Antibody Fv design against a SWIM-type domain-containing protein

The surface this Fv covers is mostly beta strand, with exposed hydrophobic side chains bordered by polar and charged ones. It belongs to a SWIM-type domain-containing protein from Anaerolineaceae. Every structure and outcome here is computed, and none has been checked by experiment.

Target: MLQEATLKRLEKGLLGAANGLIKIVSRMTAKAPDGNTAILWEIFSRQSNPQGTTYFVGYKPATGEWRCTCPDFQKRGHKTPCKHILLAQVEHQQRVEEAQHG

Starting binder: VH: EVQLVESGGGLVQPGGSLRLSCAASGFSVSNERMHWVRQAPGKGLEWVASIVVKLWIISYADSVKGRFTISADTSKNTAYLQMNSLRAEDTAVYYCARLGPSDGGYWGQGTLVTVSS VL: DIQMTQSPSSLSASVGDRVTITCRASQSIGKNLAWYQQKPGKAPKLLIYSDSSRSSGVPSRFSGSRSGTDFTLTISSLQPEDFATYYCQQYYDSPPTFGQGTKVEIK

This is the structural model for those sequences.
Amino acid sequence: MLQEATLKRLEKGLLGAANGLIKIVSRMTAKAPDGNTAILWEIFSRQSNPQGTTYFVGYKPATGEWRCTCPDFQKRGHKTPCKHILLAQVEHQQRVEEAQHG
Amino acid sequence: EVQLVESGGGLVQPGGSLRLSCAASGFSVSNERMHWVRQAPGKGLEWVASIVVKLWIISYADSVKGRFTISADTSKNTAYLQMNSLRAEDTAVYYCARLGPSDGGYWGQGTLVTVSS
Amino acid sequence: DIQMTQSPSSLSASVGDRVTITCRASQSIGKNLAWYQQKPGKAPKLLIYSDSSRSSGVPSRFSGSRSGTDFTLTISSLQPEDFATYYCQQYYDSPPTFGQGTKVEIK
């Protein structure tokens, strides 16, 4: 069962994407400091700033770790994922499912 | 105002090393993805490396993997490119840049690296 | 890698002309395309991002558009200061890649 805060963040991320206010603008294979493969998403959001703000989400498949540069994650992300991480997780799952069909 | 100033370029023999610096002002390098992009004389632009300091995530072009190392020092608000095992084809002007989808596409003026015997 | 094929490689035009430059992506990249202007001896300058959004301070004579994987930069009335080389760049996936450039010469 997801916590109420996580469900609200997921709802915000999905609504923002549907309205064009938040979107993944790039995805890139990268390397974490420990040498493991990381995946980096660049996310552009106008949800709180009409000029837009860029955030980055990092994922290490080998450890399962997700991180984000946004203020919400920097303050509370070790306890609950931010909306940017949740959006990246959805995109990642879609890519995994597409690769399984091919 | 946003400013990026590269330094550390010069003439080096093949197999040599150089360290480039990119001093940033008007923003914190820790909040951005910093890039190095190079341009060989008379040629187009080629992405080299990037770092997201706050996430400690680094990526490299295949042509430089294992030879180049990107890093940053947040206390100096500076990004670096350590270039080892330099080859003639690494000869280029090296730019540091912010390459974002927002109105933050800023570039330094570049520093020339010449790899020649 | 996503290849960006830019055309023409060069063109000559008169002040006041409408100029178009085309960039084709080798796969779908959505709107994840930027246009840069580079003058001789200078760093590139961002003109357009998200296929059609002008960067701050860029004159309104510069516009971008997309049809599928084909992207167009248009200069509606060429000015003498527009002499430069123009590059497209995709930022959809790794590695970021650039078109080979279009040199615009005035007359």
């Amino acid at each position: 069962m997801l916590q109420e805060a996580t469900l609200k963040r997921l709802e915000k991320g999905l609504l923002g994407a549907a309205n064009g206010l938040i979107k993944i603008v790039s995805r890139m294979t990268a390397k974490a400091p420990d040498g493991n493969t990381a995946i980096l998403w660049e996310i552009f959001s106008r949800q709180s700033n009409p000029q837009g703000t860029t955030y980055f989400v990092g994922y290490k498949p080998a450890t399962g770790e997700w991180r984000c540069t946004c203020p919400d994650f920097q303050k509370r992300g070790h306890k609950t994922p931010c909306k940017h991480i949740l959006l990246a997780q959805v995109e990642h799952q879609q890519r995994v499912e597409e690769a399984q069909h091919g | 105002e946003v400013q990026l100033v590269e330094s550390g370029g010069g003439l080096v023999q093949p197999g040599g090393s150089l360290r480039l610096s990119c001093a940033a002002s008007g923003f914190s390098v820790s909040n951005e993805r910093m890039h190095w992009v190079r341009q060989a004389p008379g040629k187009g632009l080629e992405w080299v490396a990037s770092i997201v300091v706050k996430l400690w995530i680094i990526s490299y072009a295949d042509s430089v993997k294992g030879r180049f190392t990107i890093s940053a020092d947040t206390s100096k608000n500076t990004a670096y490119l350590q270039m080892n095992s330099l080859r003639a084809e690494d000869t280029a002007v090296y730019y540091c840049a912010r390459l974002g989808p927002s109105d933050g596409g800023y570039w330094g003026q570049g520093t020339l690296v010449t790899v020649s015997s | 890698d996503i290849q960006m094929t830019q055309s023409p490689s060069s063109l000559s035009a008169s002040v006041g002309d409408r100029v178009t430059i085309t960039c084709r992506a080798s796969q779908s990249i959505g709107k994840n395309l930027a246009w840069y202007q580079q003058k001789p001896g200078k760093a590139p300058k961002l003109l357009i991002y998200s296929d059609s959004s002008r960067s701050s301070g860029v004159p309104s004579r510069f516009s971008g558009s997309r049809s599928g994987t084909d992207f167009t930069l248009t200069i509606s009335s060429l000015q003498p200061e527009d002499f430069a080389t123009y590059y497209c760049q995709q930022y959809y996936d790794s590695p970021p890649t650039f078109g080979q450039g279009t040199k615009v010469e005035i007359k």

Numbering is sequential along each chain, not by an antibody scheme. Binder residues are marked heavy or light, and each mutant is built on and compared with the incumbent, the best design so far.

1. Heavy p.Arg33Ala + light p.Pro95Leu: predicted to be a much worse binder. Heavy Arg33, in CDR-H1, lies against target Leu40 and Phe56 and forms a salt bridge with target Glu42, which alanine is too short to do. Light Pro95 has no stable contact but may shape CDR-L3. The mutant yields no reliable pose, so any explanation is tentative.

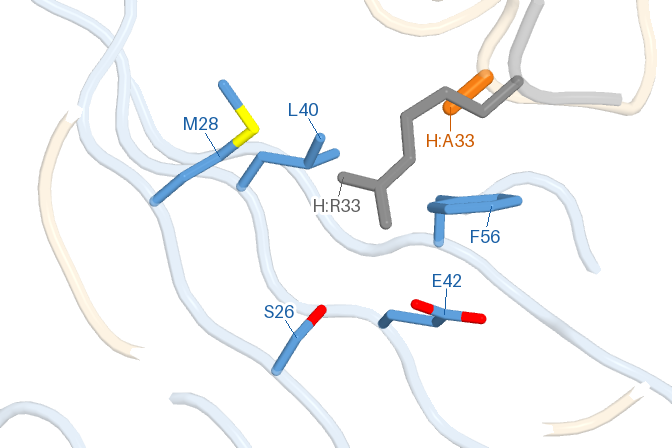
Heavy p.Arg33Ala near target Leu40, Glu42 and Phe56, with the old side chain gray, the new one orange and target residues blue. In every panel, a dashed line is a polar contact in that particular model; the text counts only contacts that most of the models share.

2. The model suggests that heavy p.Arg33His + heavy p.Gly100Ser greatly enhances recognition of the target. Histidine gives up the salt bridge but keeps target Leu40 and Phe56 and adds Met28. In CDR-H3, where glycine only grazes target Glu42, serine hydrogen bonds to Glu42 and Thr54. Plausibly the ring suits the hydrophobic patch while the hydroxyl takes over the acid. Both changes carry forward.

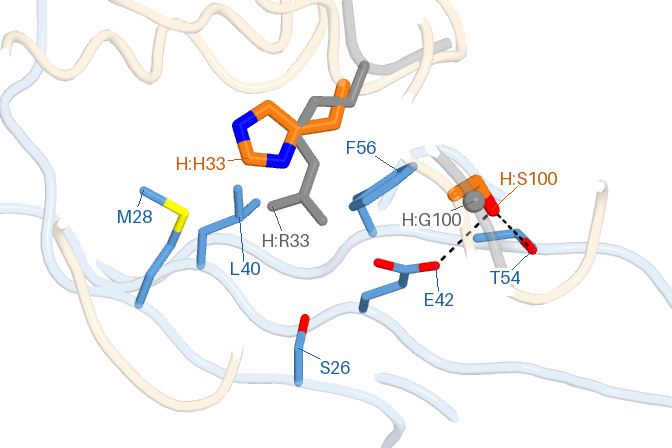
Heavy p.Arg33His + heavy p.Gly100Ser with target Met28, Leu40, Glu42, Thr54 and Phe56.

3. The heavy p.Lys54Pro + light p.Tyr91Gly variant is predicted to bind worse. In CDR-H2, proline trades lysine's contact with target Gln74 and backbone hydrogen bond to Arg67 for packing on Thr69. Glycine gains a backbone bond with target Arg27 but loses the ring that covers Val25 and Ser26. Heavy His33 and Leu55 also shed contacts, which may outweigh small gains elsewhere.

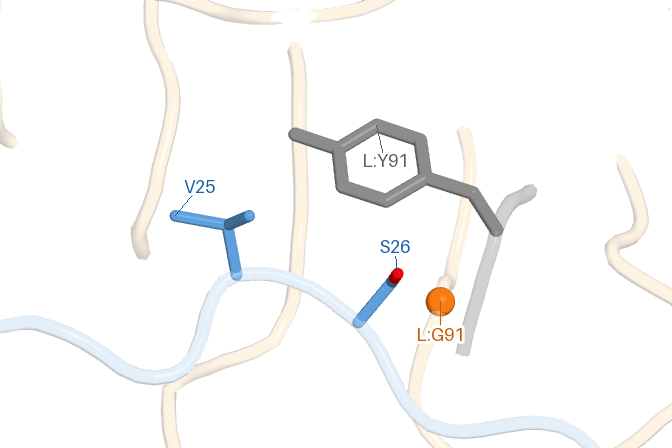
Light p.Tyr91Gly beside target Val25 and Ser26.

4. Introducing heavy p.Lys54His + heavy p.Ile58Leu is predicted to impair binding. Histidine hydrogen bonds to target Gln74, but the backbone bond to Arg67 goes. Leucine still meets target Pro33 yet loses isoleucine's backbone pairing with Lys31, perhaps because it favors an extended strand less. Light Tyr92 also lets go of target Arg95.

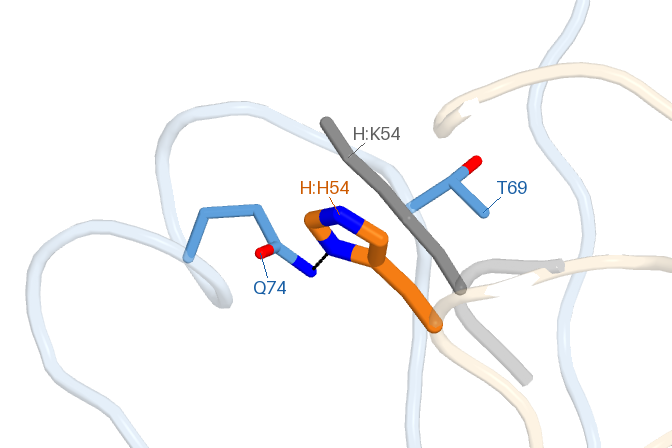
Heavy p.Lys54His beside target Thr69 and Gln74.

5. Heavy p.Leu55Asn + heavy p.Asp103Pro versus the incumbent: much weaker, by prediction. Heavy Leu55 nestles among target Phe56, Val57, Arg67, Cys68 and Thr69. Asparagine bonds to the Phe56 backbone and touches Gly58 and Arg67, likely a poor exchange for burying a hydrophobic side chain. Proline, replacing an aspartate with no lasting contact, only skims target Phe44 and Thr54 and could distort CDR-H3.

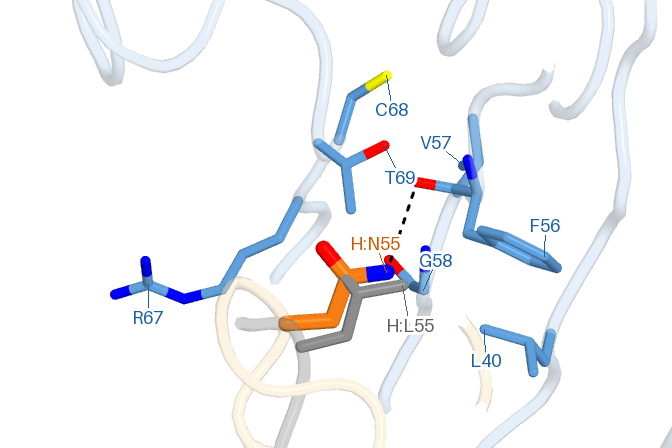
Heavy p.Leu55Asn among target Phe56, Val57, Gly58, Arg67, Cys68 and Thr69.

6. Here the binder carries heavy p.Ile57Val + heavy p.Ser102Arg, and is expected to roughly match the incumbent. The shorter valine keeps target Leu40 but no longer reaches Ala38. Arginine retains serine's contact with target Phe44 without its hydrogen bond to Thr54. These losses seem tolerable, or are offset as heavy Trp56 picks up target Tyr59. The incumbent stays.

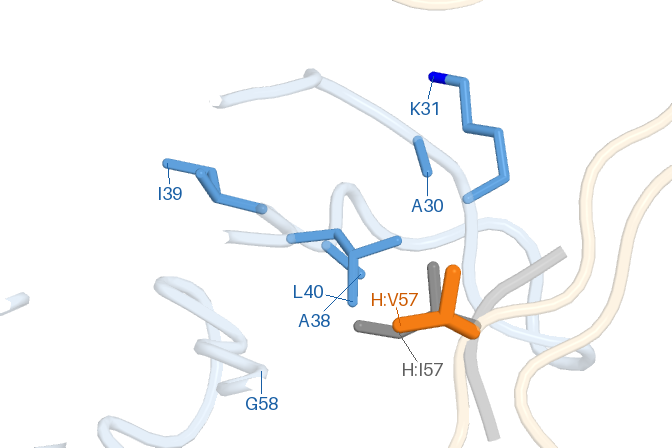
Heavy p.Ile57Val near target Ala38 and Leu40.

7. Heavy p.Leu55Ile + heavy p.Ser100Tyr: predicted to be a worse binder. Isoleucine preserves most of leucine's packing but misses target Thr69. Tyrosine forfeits serine's hydrogen bonds to target Glu42 and Thr54 and finds no stable partner, while heavy Ser102 slips off target Phe44. The ring may be too bulky to place its hydroxyl where serine does.

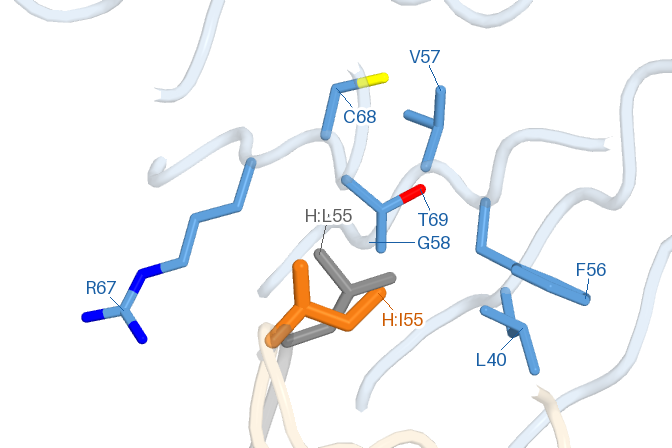
Heavy p.Leu55Ile among target Phe56, Val57, Arg67, Cys68 and Thr69.

8. The model suggests that light p.Asn32Glu + light p.Asp93Ser enhances recognition. In CDR-L1, an asparagine that brushes target Val25 and Ser26 becomes a glutamate salt-bridged to target Arg95. In CDR-L3, serine abandons aspartate's bonds to target Arg27 and Arg95 and sits loosely by Met28 and Thr29. Light Tyr92 now pairs backbones with target Thr29, so relocating the acid may let the loop settle differently. This becomes the incumbent.

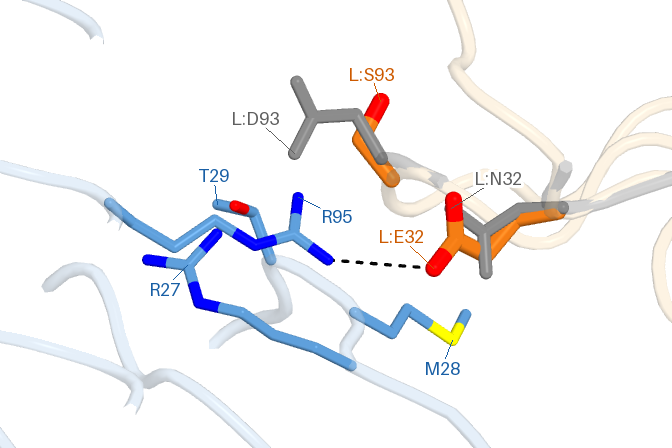
Light p.Asn32Glu + light p.Asp93Ser with target Arg27, Met28, Thr29 and Arg95, the old binder laid onto the new pose.

9. The heavy p.His33Tyr + heavy p.Ile57Thr variant is expected to bind much worse. Tyrosine keeps histidine's contacts with target Leu40 and Phe56 and adds Met28, so it shows no obvious defect. Threonine loses isoleucine's packing on target Ala30 and Leu40, merely grazing Ala38 and Leu40. A hydroxyl may suit this nonpolar patch poorly, though either change could be responsible.

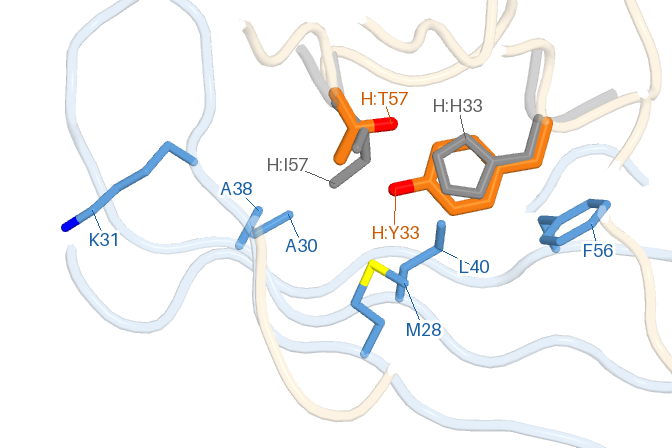
Heavy p.His33Tyr + heavy p.Ile57Thr with target Met28, Ala30, Ala38, Leu40 and Phe56.

10. Introducing light p.Tyr92Arg + light p.Pro96Gly has little predicted effect on binding. Arginine keeps the backbone bond with target Thr29, although it brings positive charge near target Arg27 and Arg95. Glycine loses most of proline's contact with target Met28. The backbone at light 92 apparently matters more than its side chain. Neither change is kept.

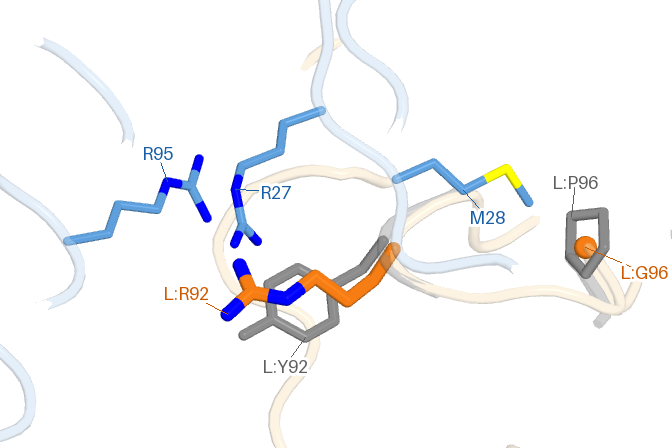
Light p.Tyr92Arg + light p.Pro96Gly near target Arg27, Met28 and Arg95.

11. Light p.Glu32Tyr + light p.Ser93Glu versus the incumbent: weaker, by prediction. Tyrosine rests on target Ser26 and Arg27 and hydrogen bonds to Arg95, but cannot form the salt bridge. The new glutamate stays as loosely placed as serine and does not replace it, suggesting that the position of the acid matters. Heavy Trp56 also loses several contacts.

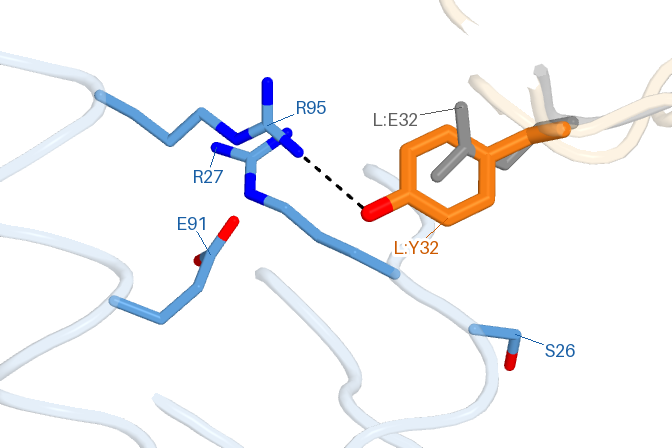
Light p.Glu32Tyr with target Ser26, Arg27 and Arg95.

12. Now the binder carries heavy p.His33Ser + heavy p.Ile57Phe, and is expected to fall far short of the incumbent. Serine keeps target Phe56 but loses Leu40. Phenylalanine adds target Met28 to isoleucine's Ala30 and Leu40, while heavy Ile58 leaves target Pro33. Shrinking one side chain and enlarging the other may spoil the fit around target Leu40.

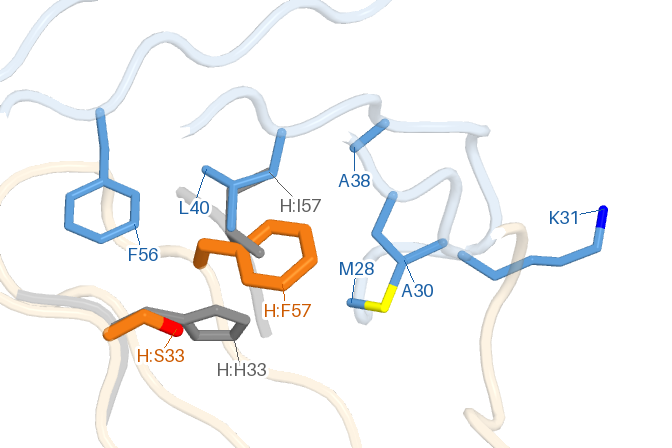
Heavy p.His33Ser + heavy p.Ile57Phe with target Met28, Ala30, Leu40 and Phe56.

13. Heavy p.Glu32Ile + heavy p.Ile57Val: predicted to be a much worse binder. Heavy 32 only brushes target Phe56 with either side chain, and valine keeps target Leu40 while losing Ala30. These contacts do not explain so large a drop. Valine is tolerated in mutant 6, which casts suspicion on losing the glutamate, but the background and partner change differ.

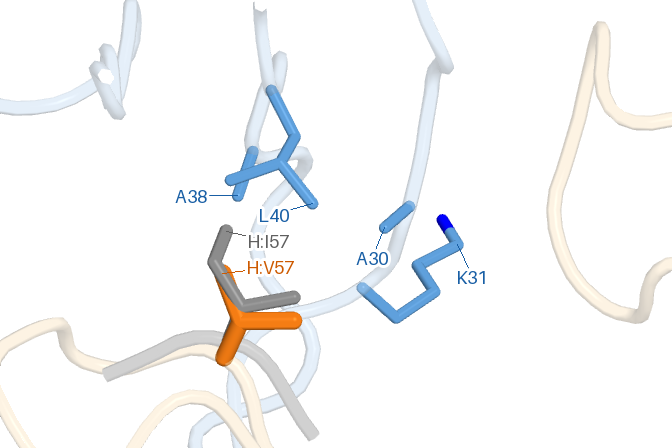
Heavy p.Ile57Val near target Ala30 and Leu40.

14. The model suggests that heavy p.Lys54Asn + light p.Pro96Arg hinders recognition. Lysine's long chain lies against target Thr69 and Gln74, whereas the shorter asparagine hardly reaches them. Arginine keeps proline's contact with target Met28 but puts a charge beside that nonpolar residue. Either could account for the predicted loss, and heavy Trp56 also loses its hydrogen bond to target Glu65.

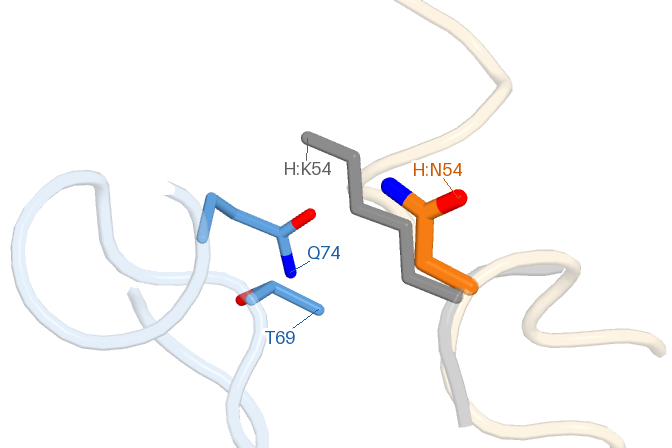
Heavy p.Lys54Asn beside target Thr69 and Gln74.

15. The light p.Tyr92Gln + light p.Ser93Gly variant is predicted to bind worse. Glutamine preserves the backbone bond with target Thr29, and glycine drops only a faint contact with Met28, so the local contacts explain little. Glycine might loosen CDR-L3. Farther away, heavy Trp56 stops packing against target Gly58, Tyr59 and Lys60.

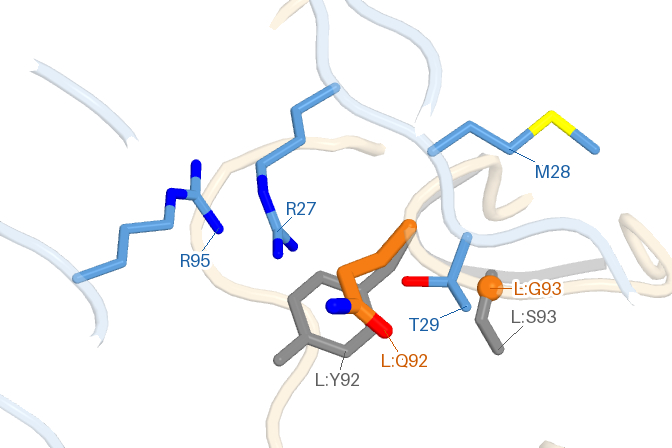
Light p.Tyr92Gln + light p.Ser93Gly near target Met28 and Thr29.

16. Introducing heavy p.Trp56Gly + heavy p.Pro101Tyr is predicted to improve binding. Glycine surrenders tryptophan's broad contact with target Gly58, Tyr59, Lys60, Glu65 and Arg67, making a backbone hydrogen bond to Lys60 instead. CDR-H2 may then seat more closely, since heavy Lys54, Ile57 and Tyr60 gain contacts. Where proline only skims target Val25 and Glu42, tyrosine lies against Ser26 and bonds to Glu42 through its backbone, probably using the amide hydrogen proline lacks. Both changes carry forward.

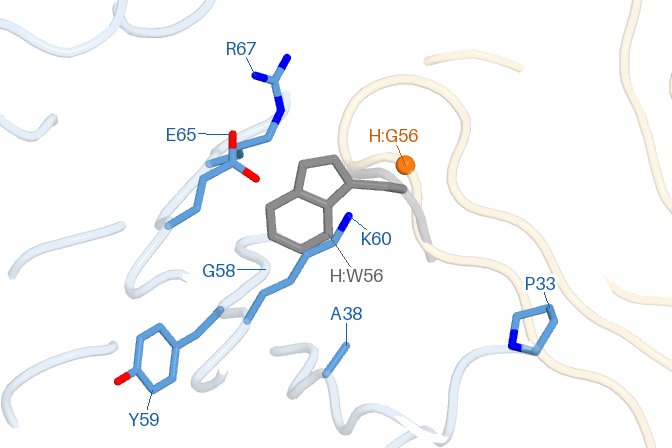
Heavy p.Trp56Gly near target Gly58, Tyr59, Lys60, Glu65 and Arg67.

17. Light p.Tyr92Ala + light p.Ser94Ala versus the incumbent: about equivalent, by prediction. Both positions keep their backbone bonds with target Thr29, and light 94 still touches target Ala30. Such bonds need no particular side chain, which likely explains the tolerance, although heavy Ser59 loses its bond to the target Lys31 backbone. The incumbent stays.

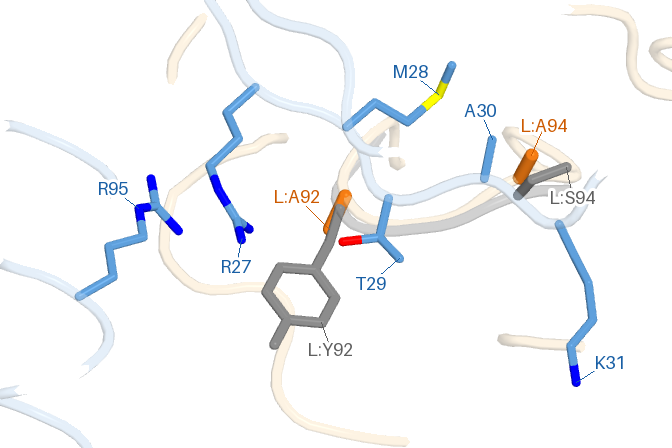
Light p.Tyr92Ala + light p.Ser94Ala near target Thr29 and Ala30.

18. Here the binder carries light p.Ser94Gly + light p.Pro96Ser, and is expected to roughly match the incumbent. Glycine holds the backbone bond with target Thr29 but loses Ala30, and serine only grazes target Met28. As in mutant 10, proline's packing there looks dispensable. Neither change is kept.

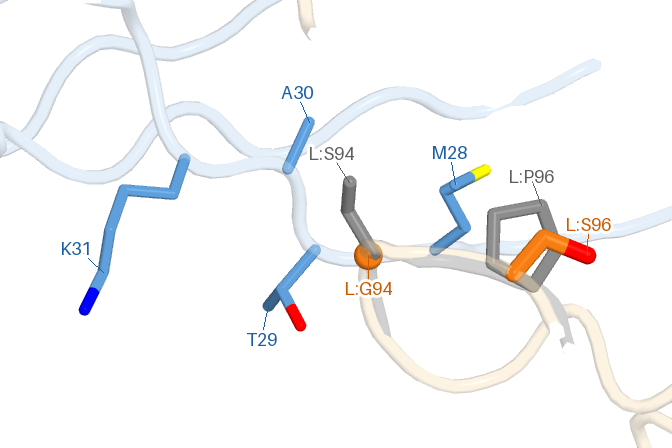
Light p.Ser94Gly + light p.Pro96Ser near target Met28, Thr29 and Ala30.

The best design is mutant 16, predicted to bind far better than the start, with a confidently modelled interface. It combines heavy p.Arg33His + p.Trp56Gly + p.Gly100Ser + p.Pro101Tyr with light p.Asn32Glu + p.Asp93Ser.

Final binder: VH: EVQLVESGGGLVQPGGSLRLSCAASGFSVSNEHMHWVRQAPGKGLEWVASIVVKLGIISYADSVKGRFTISADTSKNTAYLQMNSLRAEDTAVYYCARLSYSDGGYWGQGTLVTVSS VL: DIQMTQSPSSLSASVGDRVTITCRASQSIGKELAWYQQKPGKAPKLLIYSDSSRSSGVPSRFSGSRSGTDFTLTISSLQPEDFATYYCQQYYSSPPTFGQGTKVEIK

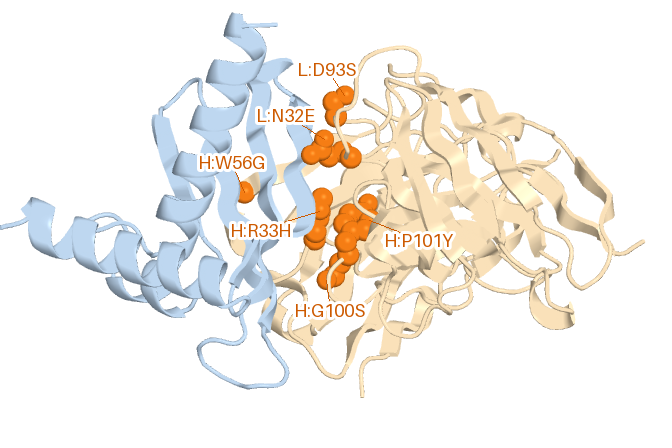
The whole final complex, target pale blue and binder pale orange, with side chains that differ from the start as orange spheres.

Because the changes come in pairs, preferences at single positions are inferences. On the target's hydrophobic face, the predictions favor histidine at heavy 33 over target Leu40 and Phe56, leucine at heavy 55 between target Phe56 and Thr69, and an aliphatic residue such as isoleucine at heavy 57. Alongside, they favor lysine at heavy 54 reaching target Gln74, and glycine at heavy 56.

For target Glu42 they favor hydrogen bonds from CDR-H3: serine at heavy 100, the backbone of heavy Tyr101, and heavy Ser102, though an earlier design tolerates arginine at 102. Target Arg95 is best met by glutamate at light 32, paired with serine at light 93. Target Thr29 mainly wants backbone pairing from light 92 and 94, where side chains can vary.

The predictions argue against polar residues at heavy 55 or 57, bulk at heavy 57 or 100, and replacing heavy Glu32, His33 or Lys54 or light Glu32. They also disfavor glycine at light 91 or 93. A large side chain with many contacts, as heavy Trp56 shows, is not necessarily part of the favored design.